# Designing a minibinder for a Sorangium cellulosum DUF4351 protein

The target is a DUF4351 domain-containing protein from Sorangium cellulosum, and the sequence used may be just one domain of it.

Target sequence: MTALGRQGRQAGEREGRQEGQRSTLLKQLRLRFGELPEPVVARVRAADAAQIEGWTERVLTSPTLDDCLTER

Starting binder, 88 residues: SRTAEDILNFIHSYYRRLVAKAEREARRGNRGMERILLRELDEAVDELKELVENFADRLSREEYRELLRELRRLRREGREALREIFGN

Here is the predicted structure of the unmutated complex.
Amino acid sequence: MTALGRQGRQAGEREGRQEGQRSTLLKQLRLRFGELPEPVVARVRAADAAQIEGWTERVLTSPTLDDCLTER
Amino acid sequence: SRTAEDILNFIHSYYRRLVAKAEREARRGNRGMERILLRELDEAVDELKELVENFADRLSREEYRELLRELRRLRREGREALREIFGN
């Protein structure tokens, strides 16, 4: 196993984990807030891991969708 | 039903995240986090209960009772896990 092969596999596993996290967040947002505006869906799909983790932590306690997606 | 399964998965997802966060903070020596996470758990259980109520018309009576039972379990087991992880 070369270093490039190891790096490629680790990157693929990280991307797969991130995509699963995005899908889960979208489902949770839809449960709490109903239909999501398309810009919000696109924003979640484009978000990095830190943004997804932060939003997921706030999904239950934020009073509105906008508050959940605001990083404060 | 699909609604009940989605809510149950939400509950289990939250539990896993809570435990993972508690373990990280305990490894960092942040013992003050136990009290904060216990409060966050109580708030999350309350929000999940409101979610169940908002979807009550899509749930059978049995599914509704099961989800409420799962929320009581989340609160009890979450409190126990937090205390165990932080060594109290």

The target's site comprises K27, Q28, L31, R32, E53, T56, E57 and V59 in helices, with L60 and T61 in a loop. Every structure and outcome here is computed, with no binding measurement behind it. Each variant is made from, and compared with, the current lead, which at first is the starting binder.

## Variant 1

Q: Could E47D give the binder a tighter hold on the target?

A: No, the predicted hold stays similar. E47, in the binder's helix 2, forms a salt bridge with target R32 and rests against target L60. Aspartate keeps the charge on a shorter side chain, but the variant has no reliable pose to show whether the bridge survives. The edit is not kept.

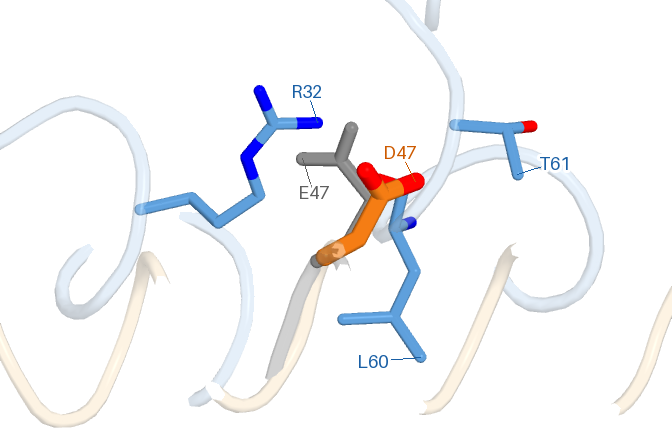
E47D laid onto the earlier pose near target R32, L60 and T61, with the old side chain gray, the new one orange and target residues blue. In every panel, a dashed line is a polar contact in that particular model; the discussion ignores those that don't recur across predictions.

## Variant 2

Q: Is K21H/E47W harmful or helpful to the complex?

A: Harmful, as modelled. Binder K21, in helix 1, only grazes target E57, whereas E47 engages R32 and L60. Tryptophan may be too bulky there, and histidine gives up most of lysine's positive charge. With no dependable pose and both edits made together, the cause stays open.

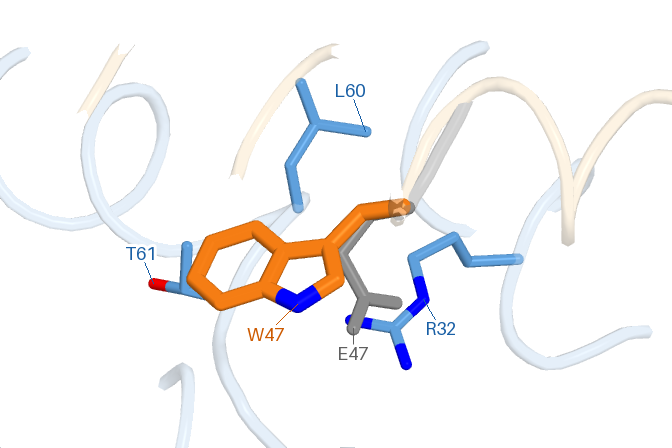
E47W laid onto the earlier pose, with target R32, L60 and T61.

## Variant 3

Q: Is binding preserved in the L51Y/F55L variant?

A: No, predicted binding is reduced. In the binder's helix 2, L51 lies against target L31 and R32, and F55 also covers L31. The edits enlarge one side chain and shrink the other, which may spoil the fit around L31. No convincing pose emerges.

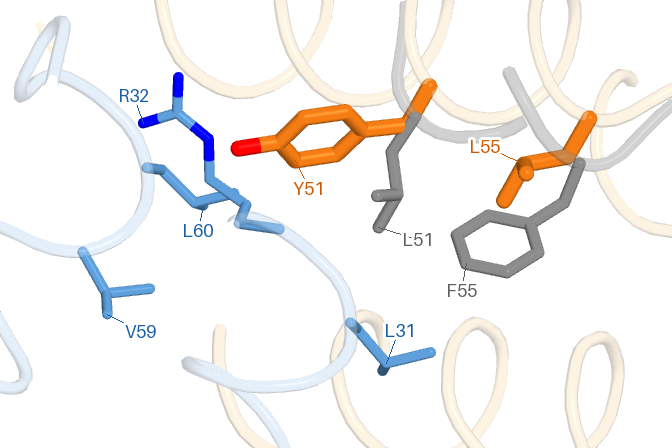
L51Y/F55L laid onto the earlier pose, with target L31, R32, V59 and L60.

## Variant 4

Q: How would you characterise the binding outcome of L51Y alone?

A: Predicted binding is impaired, again without a reliable pose. Tyrosine is enough to cause a loss even with binder F55 intact. The space beside target L31 and R32 probably suits a compact aliphatic group better than a long ring with a polar tip. The effect of F55L by itself remains unknown.

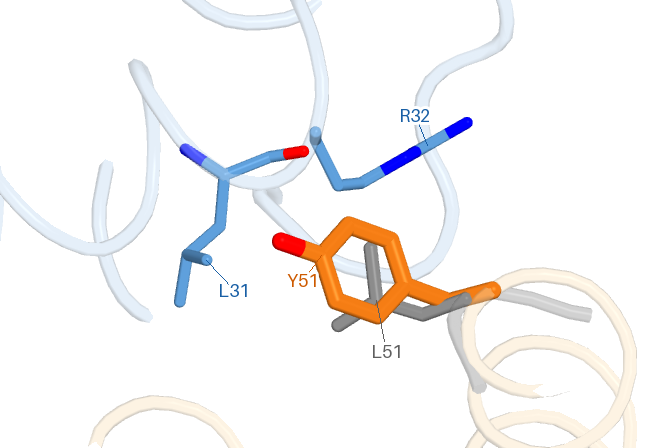
L51Y laid onto the earlier pose, with target L31 and R32.

## Variant 5

Q: Does F10H/E47M make a better or a worse binder?

A: A worse binder, by prediction. F10, in the binder's helix 1, nestles against target Q28, V59 and L60. Histidine offers this largely hydrophobic patch a smaller, more polar ring, while methionine removes the polar end of binder E47. Either could matter, and the pose is too uncertain to say which.

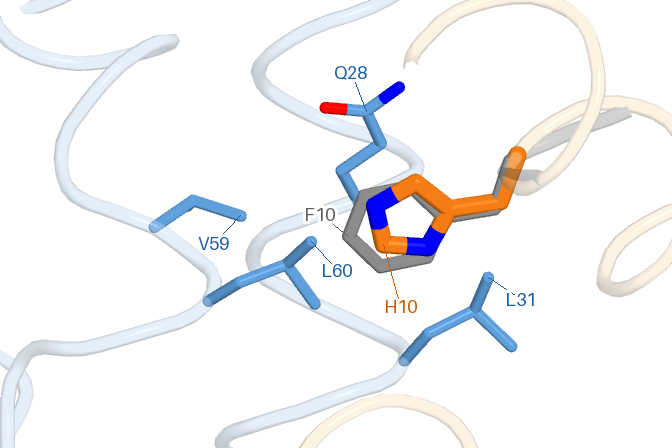
F10H laid onto the earlier pose, with target Q28, L31, V59 and L60.

## Variant 6

Q: Could F10M/F55Y tighten the binder's hold?

A: No, the computed hold is about the same, though the binder sits differently. M10 meets target L31 and R32, where F10 met Q28, V59 and L60. Y55 meets target L60, where F55 met L31. Both positions still find hydrophobic partners, but this is another arrangement, so it does not show that the edits suit the original one. Neither is kept.

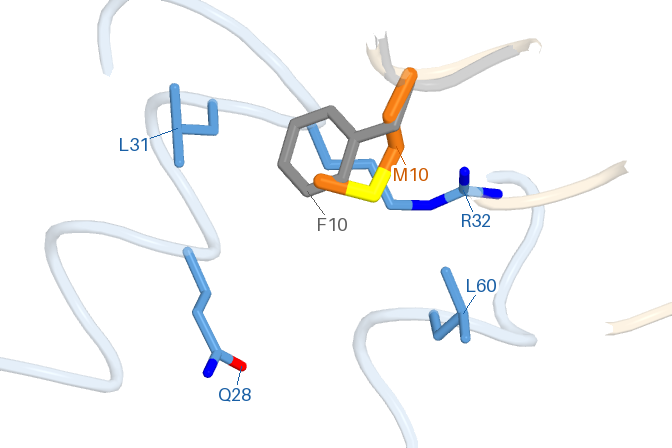
F10M with the old binder laid onto the new pose, showing target Q28, L31, R32 and L60.

## Variant 7

Q: Is D6Y harmful or helpful to the complex?

A: It is predicted to be harmful. Binder D6, in helix 1, touches target L31. A larger ring might seem a good partner for leucine, yet the variant yields no trustworthy pose. A small acidic side chain may fit better here, close to the target's positive K27.

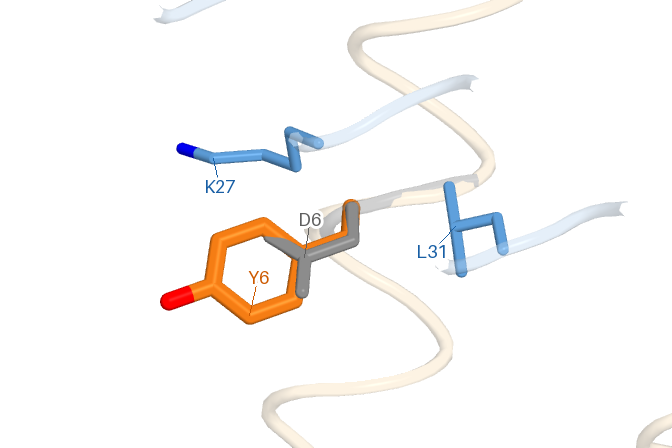
D6Y laid onto the earlier pose, with target K27 and L31.

## Variant 8

Q: Does the F10S/E47I variant preserve binding?

A: No, modelled binding falls, and the pose is uncertain. Serine removes the binder ring that covers target Q28, V59 and L60. Isoleucine at binder position 47 has no side-chain group to pair with target R32. Lost packing and lost polar contact are both plausible causes, and this variant cannot separate them.

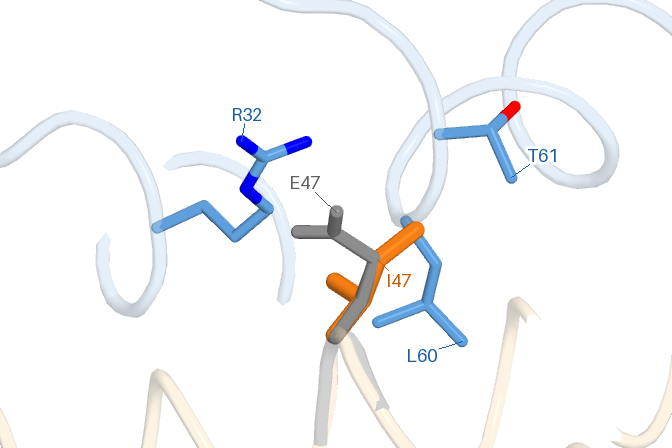
E47I laid onto the earlier pose, with target R32, L60 and T61.

## Variant 9

Q: How would you characterise the binding outcome of L38E/L51I?

A: Predicted binding is improved. Both edits lie in the binder's helix 2, where position 38 has no lasting target contact before or after. I51 meets target L31 and R32, as leucine did. Elsewhere, binder A44 now touches target L60, and E47 adds packing against R32.

Isoleucine's different branching may let the helix settle more snugly, but an indirect effect of E38 cannot be excluded. Both edits carry forward in what becomes the current lead.

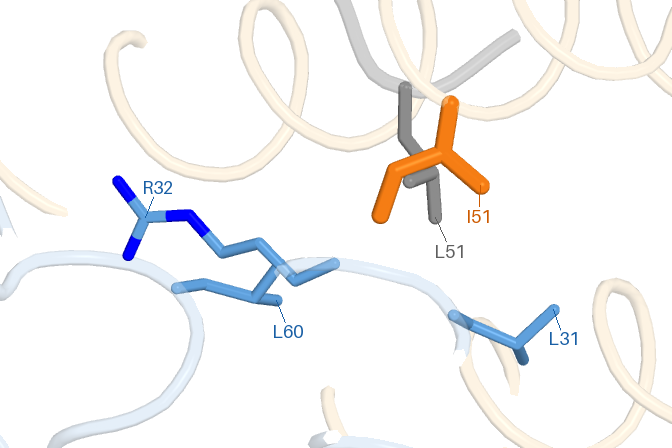
L51I with target L31, R32 and L60.

## Variant 10

Q: Does D6E/I7N make a better or a worse binder?

A: A far worse binder is predicted, with no dependable pose. In the current lead's helix 1, D6 only brushes target K27 and L31, while I7 sits against L31. Glutamate keeps the charge but adds length, and asparagine puts a polar amide against a hydrophobic leucine. That mismatch is a plausible cause, though neither edit is tested alone.

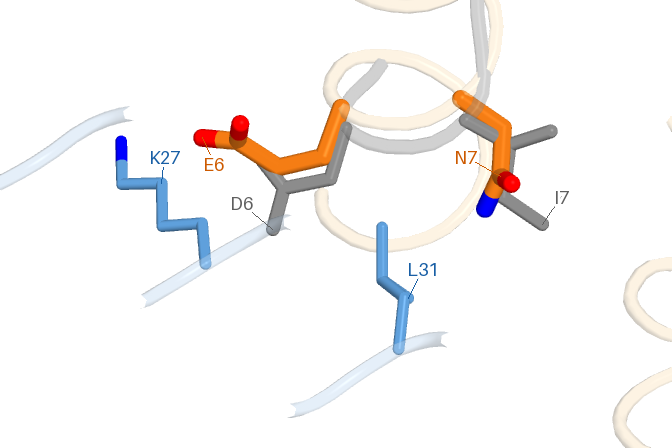
D6E/I7N laid onto the earlier pose, with target K27 and L31.

## Variant 11

Q: Could S13G give the binder a tighter hold?

A: No, the expected hold stays similar. Binder S13, in helix 1, hydrogen-bonds to target Q28 in the starting design but hardly reaches it in the current lead. Glycine makes no persistent contact, so the serine appears to contribute little by now. The edit is not kept.

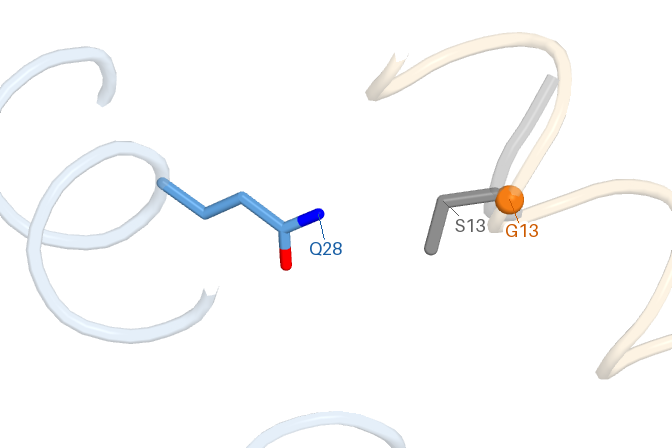
S13G with target Q28.

## Variant 12

Q: Is F10L/R24L harmful or helpful to the complex?

A: Very harmful, according to the prediction, and no reliable pose remains. Leucine keeps binder position 10 hydrophobic but lacks the broad ring that spans target Q28, V59 and L60. Further along helix 1, binder R24 forms a salt bridge with target E57, which leucine cannot do. The large loss could reflect either change or both.

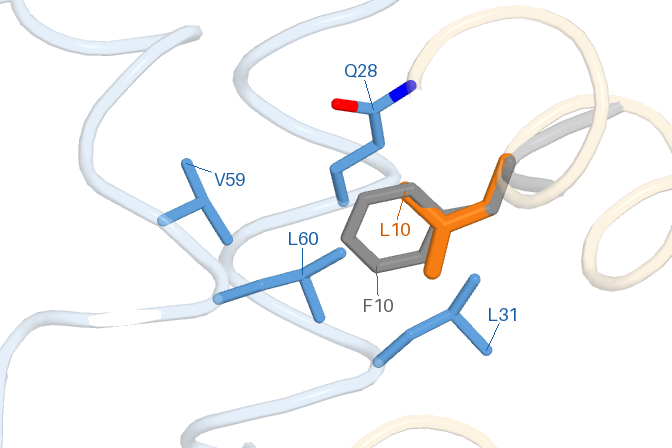
F10L laid onto the earlier pose, with target Q28, L31, V59 and L60.

## Variant 13

Q: Is binding preserved in the R2E/Y14F variant?

A: Preserved and improved, as computed. Both edits are in the binder's helix 1. R2 places a positive charge near the target's positive K27, whereas E2 makes no regular contact. F14 rests on target L60 as tyrosine did, without the hydroxyl. Binder F10 also gains contact with target L31, and binder E40 with target T61.

Relief of charge repulsion and a more hydrophobic partner for L60 could each help, so the credit is shared. Both edits carry forward into the current lead.

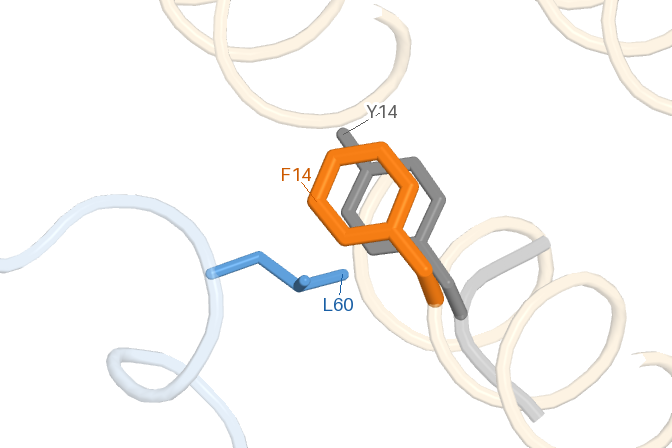
Y14F with target L60.

## Variant 14

Q: How would you characterise the binding outcome of D6M/R17L?

A: Predicted binding is severely impaired. In the current lead's helix 1, D6 now forms a salt bridge with target K27, and R17 lies against target T56. The edits replace both charged side chains with hydrophobic ones, probably a poor match for these polar partners. The pose is uncertain, and neither edit can be singled out.

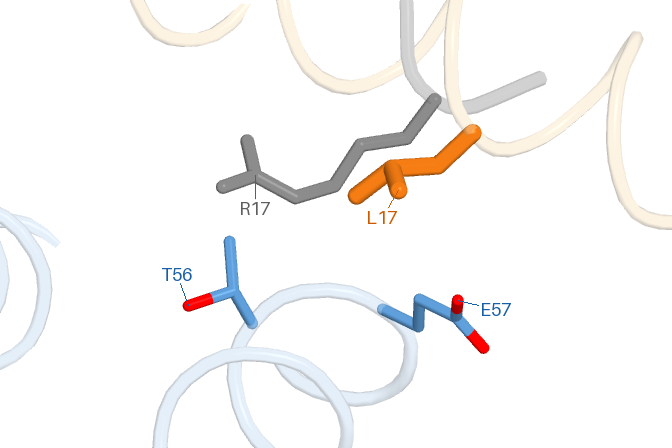
R17L with target T56 and E57.

## Variant 15

Q: Does F14D/L48R make a better or a worse binder?

A: A much worse binder, as modelled, with no convincing pose. Binder F14 in helix 1 and L48 in helix 2 both press against target L60. Charged replacements would strip away that hydrophobic cover and be costly to bury. This likely explains the loss, although each edit's share is unknown.

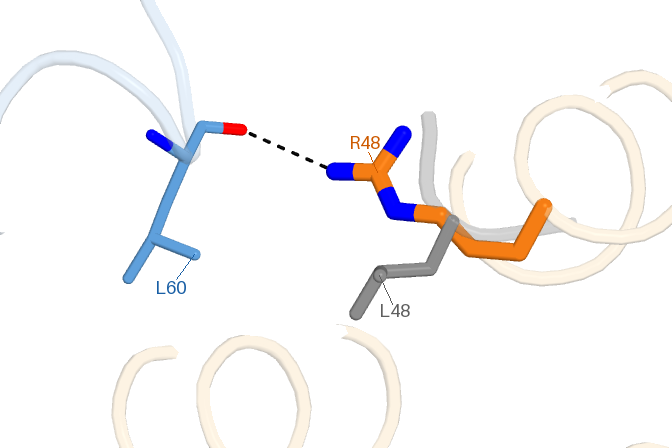
L48R with target L60.

## Variant 16

Q: Could E47N give the binder a tighter hold?

A: Yes, a tighter hold is predicted. Binder E47 packs against target R32 and L60 and forms a salt bridge with R32. N47 gives up the bridge, stays against R32 and hydrogen-bonds to the backbone of L60.

This single edit shows that the charge is dispensable here. Asparagine's amide can donate a hydrogen bond, which the similarly sized aspartate normally cannot, and that may explain why E47D brings no gain. The edit is kept.

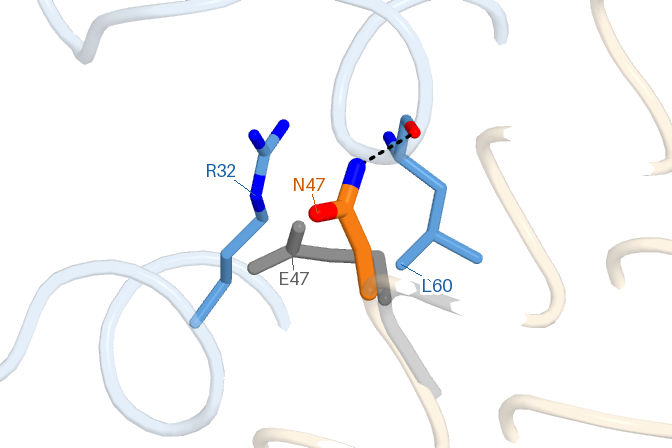
E47N with target R32 and L60.

## What the target wants from a binder

Variant 16 is the best design overall. It carries R2E/Y14F/L38E/E47N/L51I, has a confidently modelled interface and is predicted to bind far better than the starting binder.

Final sequence: SETAEDILNFIHSFYRRLVAKAEREARRGNRGMERILERELDEAVDNLKEIVENFADRLSREEYRELLRELRRLRREGREALREIFGN

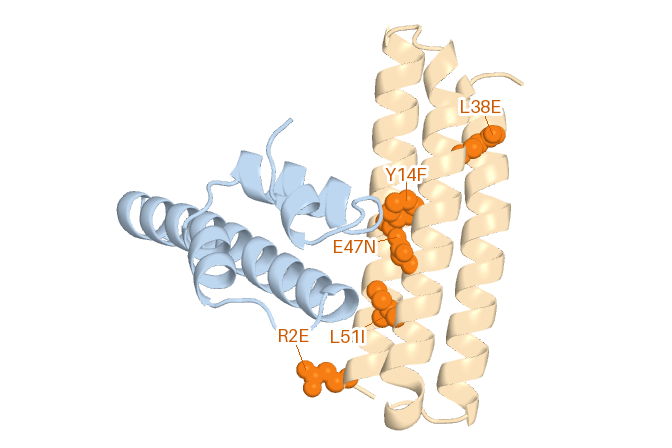
The whole final complex, with the target pale blue, the binder pale orange and side chains that differ from the start as orange spheres.

The predictions favor hydrophobic cover for target L31 and L60. Binder I7, I51 and F55 meet L31, while F14, A44 and L48 meet L60. F10 spans both and also touches Q28 and V59. Phenylalanine is favored at binder positions 10 and 14, and a compact aliphatic side chain at 51.

Around this core, the predictions favor matched polar groups. Binder D6 pairs with target K27, R17 with E53, and R24 with E57. Position 47 does best with a short amide that reaches the backbone of target L60, while the side chain at position 13 appears to matter little.

The clearest things to avoid are tyrosines at binder positions 6 and 51, each predicted to hurt on its own. Paired edits suggest, less firmly, avoiding polar or charged groups in the hydrophobic core, hydrophobic replacements for the charged residues around it, and a positive charge near target K27.